The target was a methyltransferase from Eubacteriales: MDKVLVEIQVPAINEVYDAFIPVDVQLGQVTELVGRLVEKLSDGNFRFSNTTVLCNAETGNIYDINIVVEELKIKNGSRFILI

The starting antibody Fv, numbered sequentially along each chain, was: VH: QVQLVQSGAEVKKPGSSVKVSCKASGYTITQSMMHWVRQAPGQGLEWIGYIVPLTGYTEYNQKFKDKATITADESTNTAYMELSSLRSEDTAVYYCARPDPDNTYWGQGTLVTVSS VL: DIQMTQSPSTLSASVGDRVTITCSASSSVRSVHWYQQKPGKAPKLLIYTTSNLKSGVPARFSGSGSGTEFTLTISSLQPDDFATYYCHQPDPLQWTFGQGTKVEVK

A model of the two together, with the target as the first chain:
């Protein structure tokens, strides 16, 4: 399974994490994967929930959960905002 | 086409509050952030803060943390900003704005005048 | 917090002049946007992401820069270009504006 290394900015706890995300899944699945990973890494200071979203790091626009990661123009080092 | 239409001008007394609305059309407000910016007469643009309407998450410029409260209502596709304990220094035009990759959409502005 | 400082604050120019406005950031930023504003109007986006001309904006406007130094250039000033210009640091987690540059008739 191909993966990309991305940067996850978490404003609620003022932290930044690196994460590998698979390219052949929808962003809804990525949001859960990344949200649960950040919850673990932050020792619960960030909590994943059904309202957790991934946002574009340039504008803050919320990604459609049905988009497959490969449809985005992402590379290693691409940035996301997790809220 | 995306439009942001704000509520009309307000004249308020010191110590009161005001709630400015920003109604979106051409998109659903839960798709993006909404920023608020003010401009006092003859002055530059000053960022107040933002909301992520889908989650209710907000962040504020430190200067406005005790002044502004930003909210959103998905059912009416409208964002709001309430200013409390108004003073004459709060007299300004207030804008809502939505960033996109190749544009920023601005409301037309709402003049809030605070005078005795 | 990143601060954006524009120079000059006021610029007197004639139609046909080449106008250059600079914006300096207190620390490195990824990009800036440039806005034009006329009295009583909302800001109008001219340049996004440092150098991209927004659709419908005349080609005499251009932007460049990187890191901490950015410029807006008007190659040949037209009567419609007398206005105030703002640079904008558009990080969605914290917006910052320059203090503005008024371009006025000489």
């Amino acid at each position: 399974m191909d993966k990309v290394l991305v940067e996850i900015q978490v404003p609620a706890i003022n932290e930044v994490y690196d994460a590998f995300i698979p390219v052949d899944v929808q962003l809804g699945q990525v949001t859960e994967l990344v949200g649960r990973l950040v919850e673990k890494l932050s020792d619960g200071n960030f909590r994943f929930s059904n309202t957790t979203v991934l946002c574009n790091a340039e504008t803050g626009n919320i990604y459609d959960i049905n988009i497959v990661v490969e449809e985005l123009k992402i590379k290693n080092g691409s940035r996301f905002i997790l809220i | 086409q995306v439009q942001l239409v704000q509520s009309g001008a307000e004249v308020k007394k010191p110590g009161s509050s005001v709630k400015v609305s920003c109604k979106a059309s051409g998109y659903t407000i839960t798709q993006s952030m909404m920023h608020w910016v003010r401009q006092a007469p003859g002055q530059g643009l000053e960022w107040i803060g933002y909301i992520v309407p889908l989650t209710g998450y907000t962040e504020y410029n430190q200067k406005f943390k005790d002044k502004a409260t930003i909210t959103a209502d998905e059912s009416t596709n409208t964002a709001y900003m309430e200013l409390s304990s108004l003073r004459s220094e709060d007299t300004a035009v207030y804008y809502c704005a939505r960033p996109d990759p190749d544009n920023t959409y601005w409301g037309q502005g709402t003049l809030v005048t605070v005078s005795s | 917090d990143i601060q954006m400082t524009q120079s000059p604050s006021t610029l007197s120019a004639s139609v046909g002049d080449r106008v250059t406005i600079t914006c300096s950031a207190s620390s490195s930023v990824r990009s800036v946007h440039w806005y034009q504003q006329k009295p009583g109007k909302a800001p109008k986006l001219l340049i996004y992401t440092t150098s991209n001309l927004k659709s419908g904006v005349p080609a005499r406007f251009s932007g460049s820069g990187s890191g901490t130094e950015f410029t807006l250039t008007i190659s040949s000033l037209q009567p419609d270009d007398f206005a105030t210009y703002y640079c904008h640091q558009p990080d969605p987690l914290q917006w910052t504006f320059g203090q503005g540059t008024k371009v006025e008739v000489k």

All structures and binding outcomes described here were computed rather than measured.

Introduced into the starting design, VH tyrosine 57 to isoleucine produced a large loss in predicted binding. This CDR-H2 tyrosine had rested against target Pro11, Ala12 and Ile83 and hydrogen-bonded to the Ala12 backbone. Isoleucine has neither ring nor hydroxyl, and the mutant could not be placed reliably on the target, suggesting that hydrophobicity alone was insufficient.

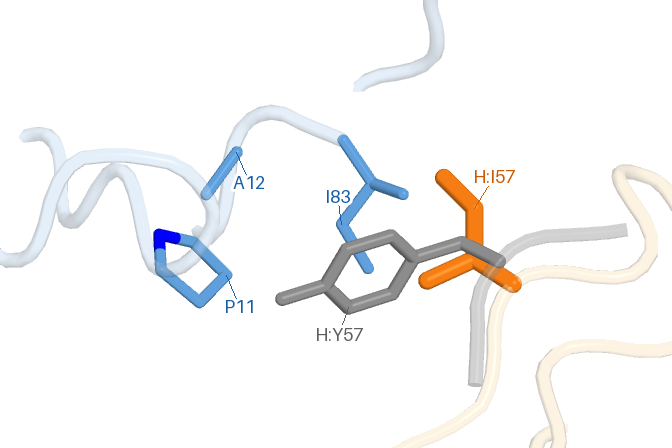
VH tyrosine 57 (old side chain, gray) to isoleucine (new, orange), with target Pro11, Ala12 and Ile83 (blue). Here and below, any dashes link polar atoms that lie close in one sampled model; the discussion ignores those that don't recur across predictions.

With VL leucine 93 to isoleucine, modelled affinity decreased relative to the current lead, still the starting design. In CDR-L3, leucine had touched target Gln9, Pro11 and Ile81, whereas its isomer missed Gln9. Contacts gained elsewhere, including a salt bridge from VL Arg30 to target Glu7, did not compensate. Branching nearer the backbone may have fitted poorly.

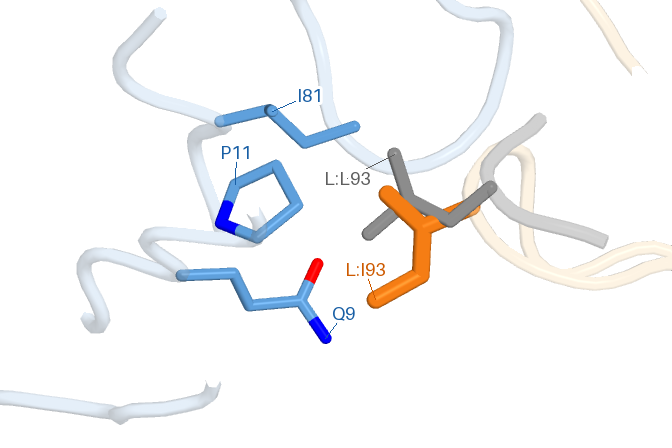
VL leucine 93 to isoleucine, with target Gln9, Pro11 and Ile81.

Together, VH serine 32 to tyrosine, VH valine 52 to leucine and VL proline 92 to phenylalanine seemed to hurt predicted binding badly. Both VH positions kept their target partners, Asn61 and Ile62 respectively. The CDR-L3 proline had lain along the target loop from Ala57 to Gly60, but phenylalanine met Gln9, Arg79 and Ile81 instead. VH Gln31 also lost its backbone hydrogen bond to target Ile62, so the combined bulk probably shifted the binder.

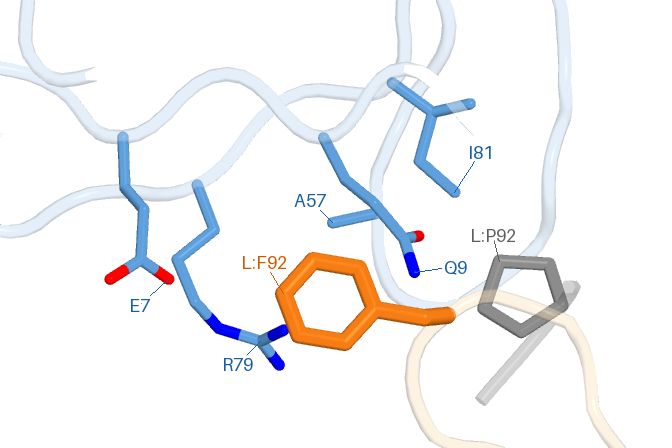
VL proline 92 to phenylalanine, with the old binder overlaid on the new pose, near target Gln9, Ala57, Arg79 and Ile81.

Computed affinity following VH threonine 30 to serine, tyrosine 57 to histidine and proline 99 to glutamate turned out lower. VH positions 30 and 99 kept similar contacts. VH His57 still met target Ala12 and Ile83 but lost Pro11 and the backbone hydrogen bond, making its shorter reach a plausible, though unisolated, cause.

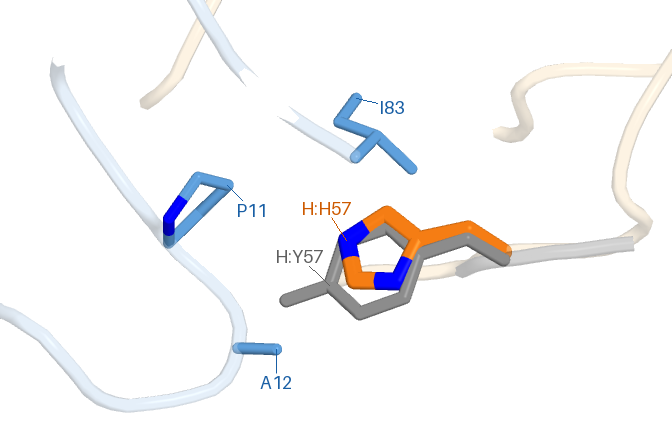
VH tyrosine 57 to histidine, with target Pro11, Ala12 and Ile83.

Once VH leucine 54 to phenylalanine, arginine 98 to proline and aspartate 100 to alanine were combined, binding was expected to decrease. VH Phe54 added target Thr51 to its Val53 and Ile62 contacts, while VH Val52 lost Ile62. In CDR-H3, alanine could not retain aspartate's hydrogen bond to target Asn61, and proline lost arginine's glancing contact there. These losses may have outweighed the extra packing.

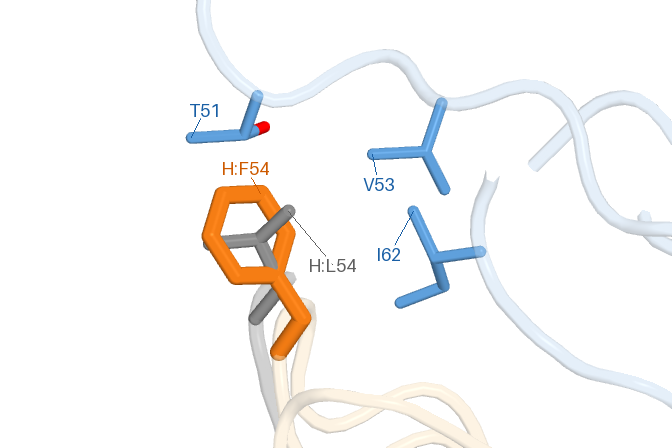
VH leucine 54 to phenylalanine, with target Thr51, Val53 and Ile62.

Introduced into the current lead, VH glutamine 31 to proline, VH methionine 33 to histidine and VL arginine 30 to glutamate produced a large predicted loss in binding. The original residues had engaged target Ile62, Gly60 and Arg79, respectively. Proline might have distorted the hydrogen-bonded CDR-H1 backbone, but no dependable complex emerged to support that idea.

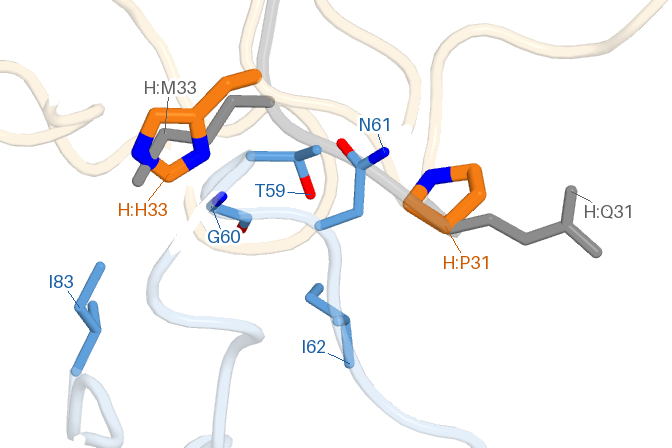
VH methionine 33 to histidine and glutamine 31 to proline, with target Thr59 through Ile62 and Ile83.

For the mutant carrying VL arginine 30 to glycine, predicted affinity decreased. This CDR-L1 arginine had leaned against target Arg79 despite their shared positive charge. Glycine removed both repulsion and contact, suggesting that the packing was worth keeping, although added loop flexibility could also have mattered.

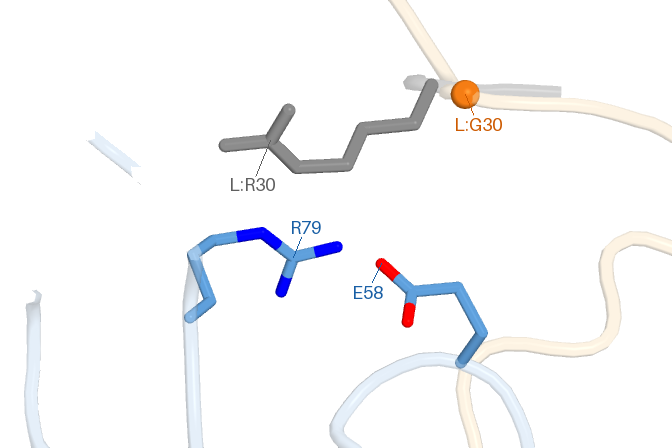
VL arginine 30 to glycine, with target Glu58 and Arg79.

VH threonine 30 to arginine seemed not to matter for modelled binding. Either side chain at this CDR-H1 position only grazed target Ile62, which probably explained the tolerance. The starting design remained the current lead.

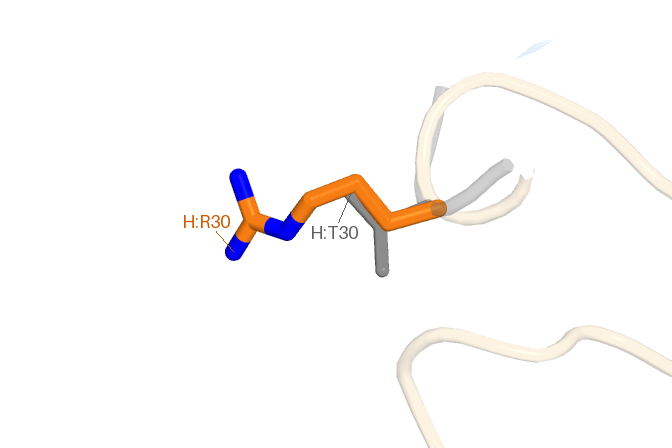
VH threonine 30 to arginine, with no target residue near enough to show.

Predicted affinity following VH methionine 33 to phenylalanine, VH proline 99 to glycine and VL arginine 30 to histidine turned out higher, and this mutant became the current lead. Methionine had contacted only target Gly60. Phenylalanine also reached Cys55 and Ile81, nonpolar partners suited to an aromatic ring, and its backbone hydrogen-bonded to that of Gly60.

VL His30 kept its contact with target Arg79 but replaced the like-charge pairing with a hydrogen bond, as a mostly neutral side chain can. VH Gly99 largely released target Thr59, while VH Arg98 gained a hydrogen bond to target Asn61. No substitution could be credited individually.

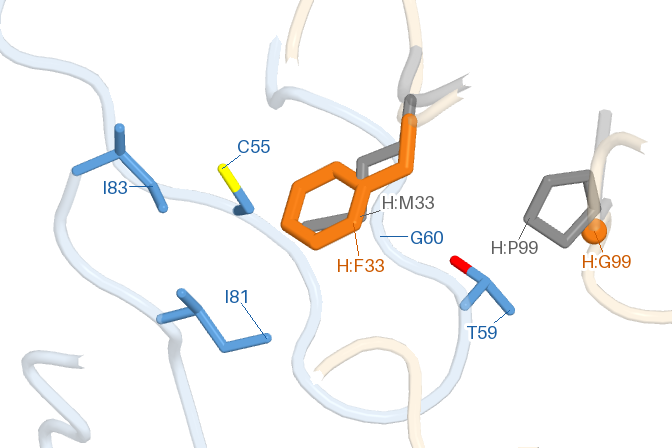
VH methionine 33 to phenylalanine and proline 99 to glycine, with target Cys55, Thr59, Gly60 and Ile81.

With VH serine 32 to phenylalanine, phenylalanine 33 to leucine and leucine 54 to isoleucine, binding was expected to fall far below the current lead's. VH Leu33 no longer reached target Cys55 or Ile81, and VH Ile54 merely brushed target Val53 and Ile62. Target Asn61 lost its hydrogen bonds to VH positions 32, 98 and 100, perhaps because a bulky ring had replaced the small, polar serine.

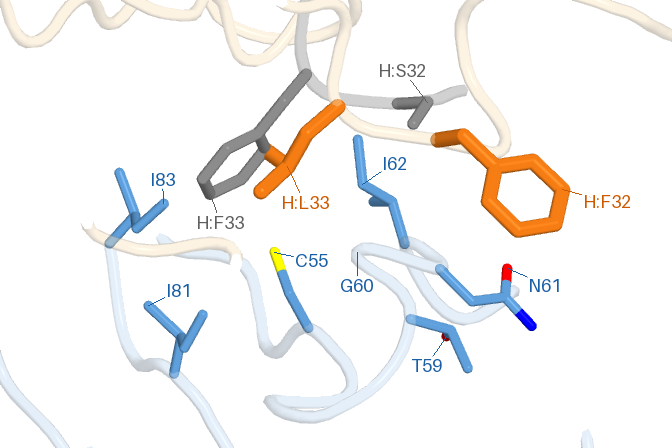
VH phenylalanine 33 to leucine and serine 32 to phenylalanine, with target Cys55, Gly60, Asn61 and Ile81.

Introducing VH valine 52 to alanine, VH tyrosine 57 to tryptophan and VL serine 31 to threonine produced a steep loss in computed binding. The valine had packed against target Ile83, as had the tyrosine, while the serine had no stable partner. The mutant's placement was uncertain, so disruption around target Ile83 remained only an inference.

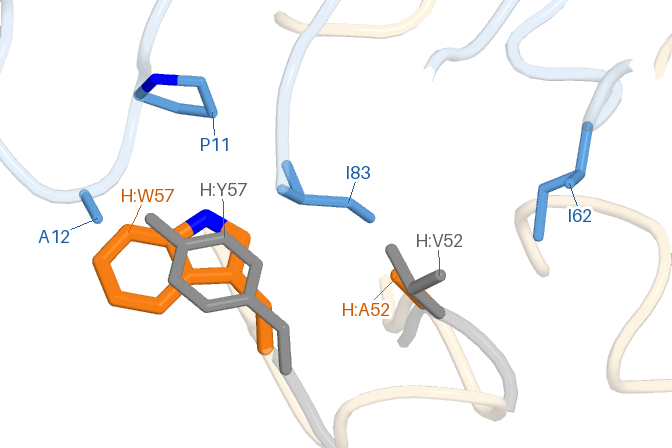
VH tyrosine 57 to tryptophan and valine 52 to alanine, with target Pro11, Ala12, Ile62 and Ile83.

In the mutant combining VH tyrosine 57 to methionine, glutamate 59 to valine and arginine 98 to histidine, predicted affinity decreased sharply. The glutamate had only skimmed target Pro11, but the tyrosine and arginine had hydrogen-bonded to target Ala12 and Asn61. Replacing those donors was a likely cost, though there was no trustworthy structure to inspect.

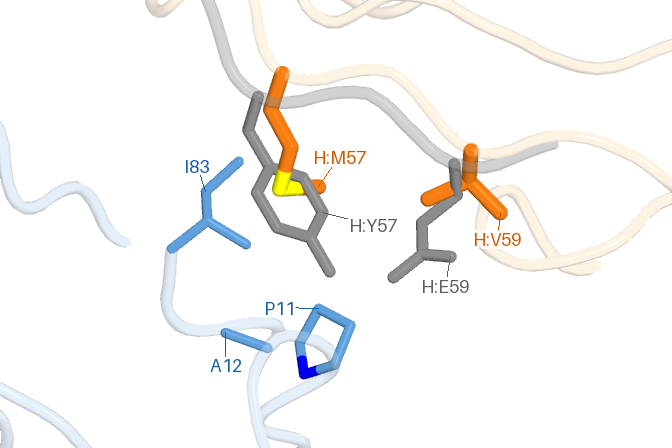
VH tyrosine 57 to methionine and glutamate 59 to valine, with target Pro11, Ala12 and Ile83.

VH threonine 55 to valine, VH threonine 104 to valine and VL threonine 50 to asparagine seemed to help predicted binding, and all were carried forward. Only VH position 55, in CDR-H2, steadily touched the target, keeping Val53 and exchanging Ile83 for Thr51. Meanwhile, VH Phe33 picked up target Ile83. Trading a hydroxyl for a methyl may have suited this largely nonpolar patch, but the other substitutions could have contributed.

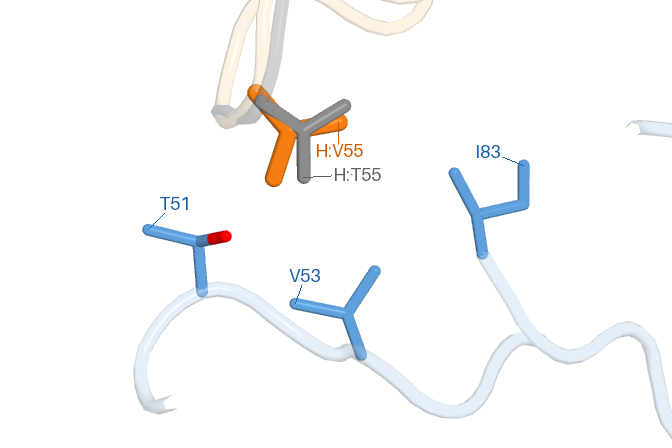
VH threonine 55 to valine, with target Thr51, Val53 and Ile83.

Modelled affinity following VL leucine 93 to threonine turned out lower. Threonine retained leucine's partners and even hydrogen-bonded to target Gln9. However, VH Phe33, Val55 and Tyr57 lost target Ile83, Val53 and Pro11, respectively, so a local gain apparently cost packing elsewhere. Like isoleucine, threonine branches near the backbone, again hinting at a shape mismatch.

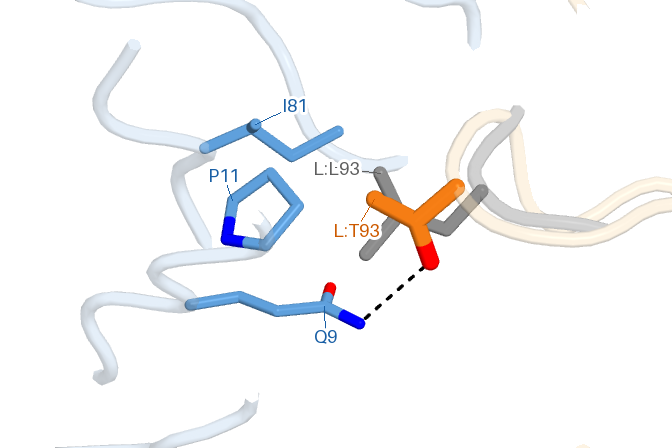
VL leucine 93 to threonine, with target Gln9, Pro11 and Ile81.

Once VH proline 101 to valine was introduced, binding was expected to increase relative to the current lead, and the substitution was kept. This CDR-H3 proline had packed against target Thr59, which valine scarcely reached. The contacts did not explain the gain, though freeing the backbone from proline's ring might have helped.

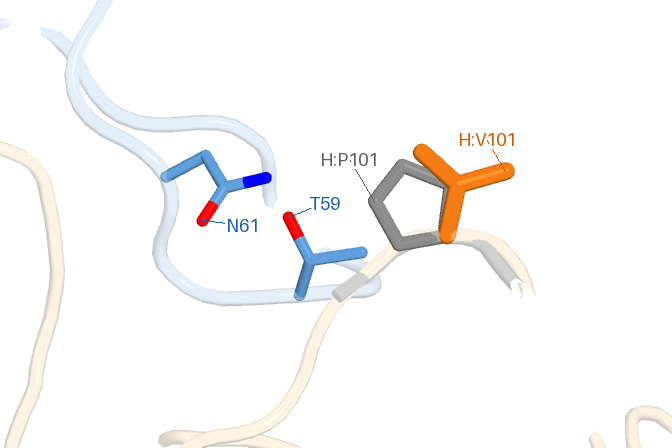
VH proline 101 to valine, with target Thr59 and Asn61.

That mutant was the best overall, with a confidently modelled interface and far better predicted binding than the start. It carried VH Phe33, Val55, Gly99, Val101 and Val104, plus VL His30 and Asn50: VH: QVQLVQSGAEVKKPGSSVKVSCKASGYTITQSFMHWVRQAPGQGLEWIGYIVPLVGYTEYNQKFKDKATITADESTNTAYMELSSLRSEDTAVYYCARGDVDNVYWGQGTLVTVSS VL: DIQMTQSPSTLSASVGDRVTITCSASSSVHSVHWYQQKPGKAPKLLIYTNSNLKSGVPARFSGSGSGTEFTLTISSLQPDDFATYYCHQPDPLQWTFGQGTKVEVK

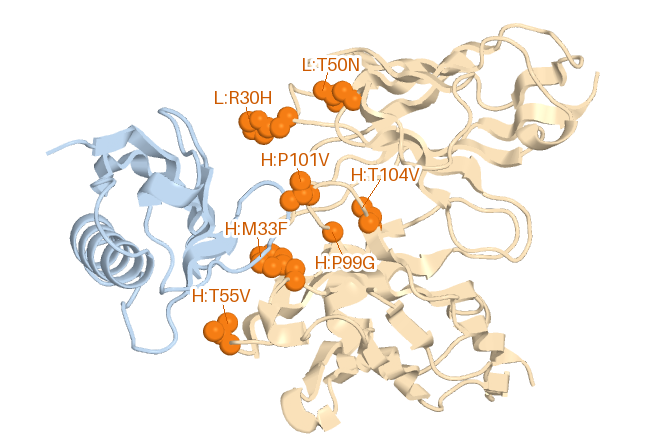
The final complex, with the target pale blue, the binder pale orange and side chains differing from the start as orange spheres.

For this target, the predictions favored nonpolar packing supported by well-placed hydrogen bonds. They preferred tyrosine at VH 57 against target Pro11, Ala12 and Ile83, and leucine at VL 93 against target Gln9, Pro11 and Ile81. On the weaker evidence of combined substitutions, they favored phenylalanine at VH 33 over target Cys55, Ile81 and Ile83, aliphatic residues at VH 52, 54 and 55, proline at VL 92, and histidine at VL 30 beside target Arg79. Polar VH Ser32, Arg98 and Asp100 held target Asn61, while the VH Gln31 backbone paired with target Ile62. The predictions argued against replacing VH Tyr57, branching near the backbone at VL 93, stripping VL 30 to glycine and, more tentatively, placing bulky rings at VH 32 or VL 92.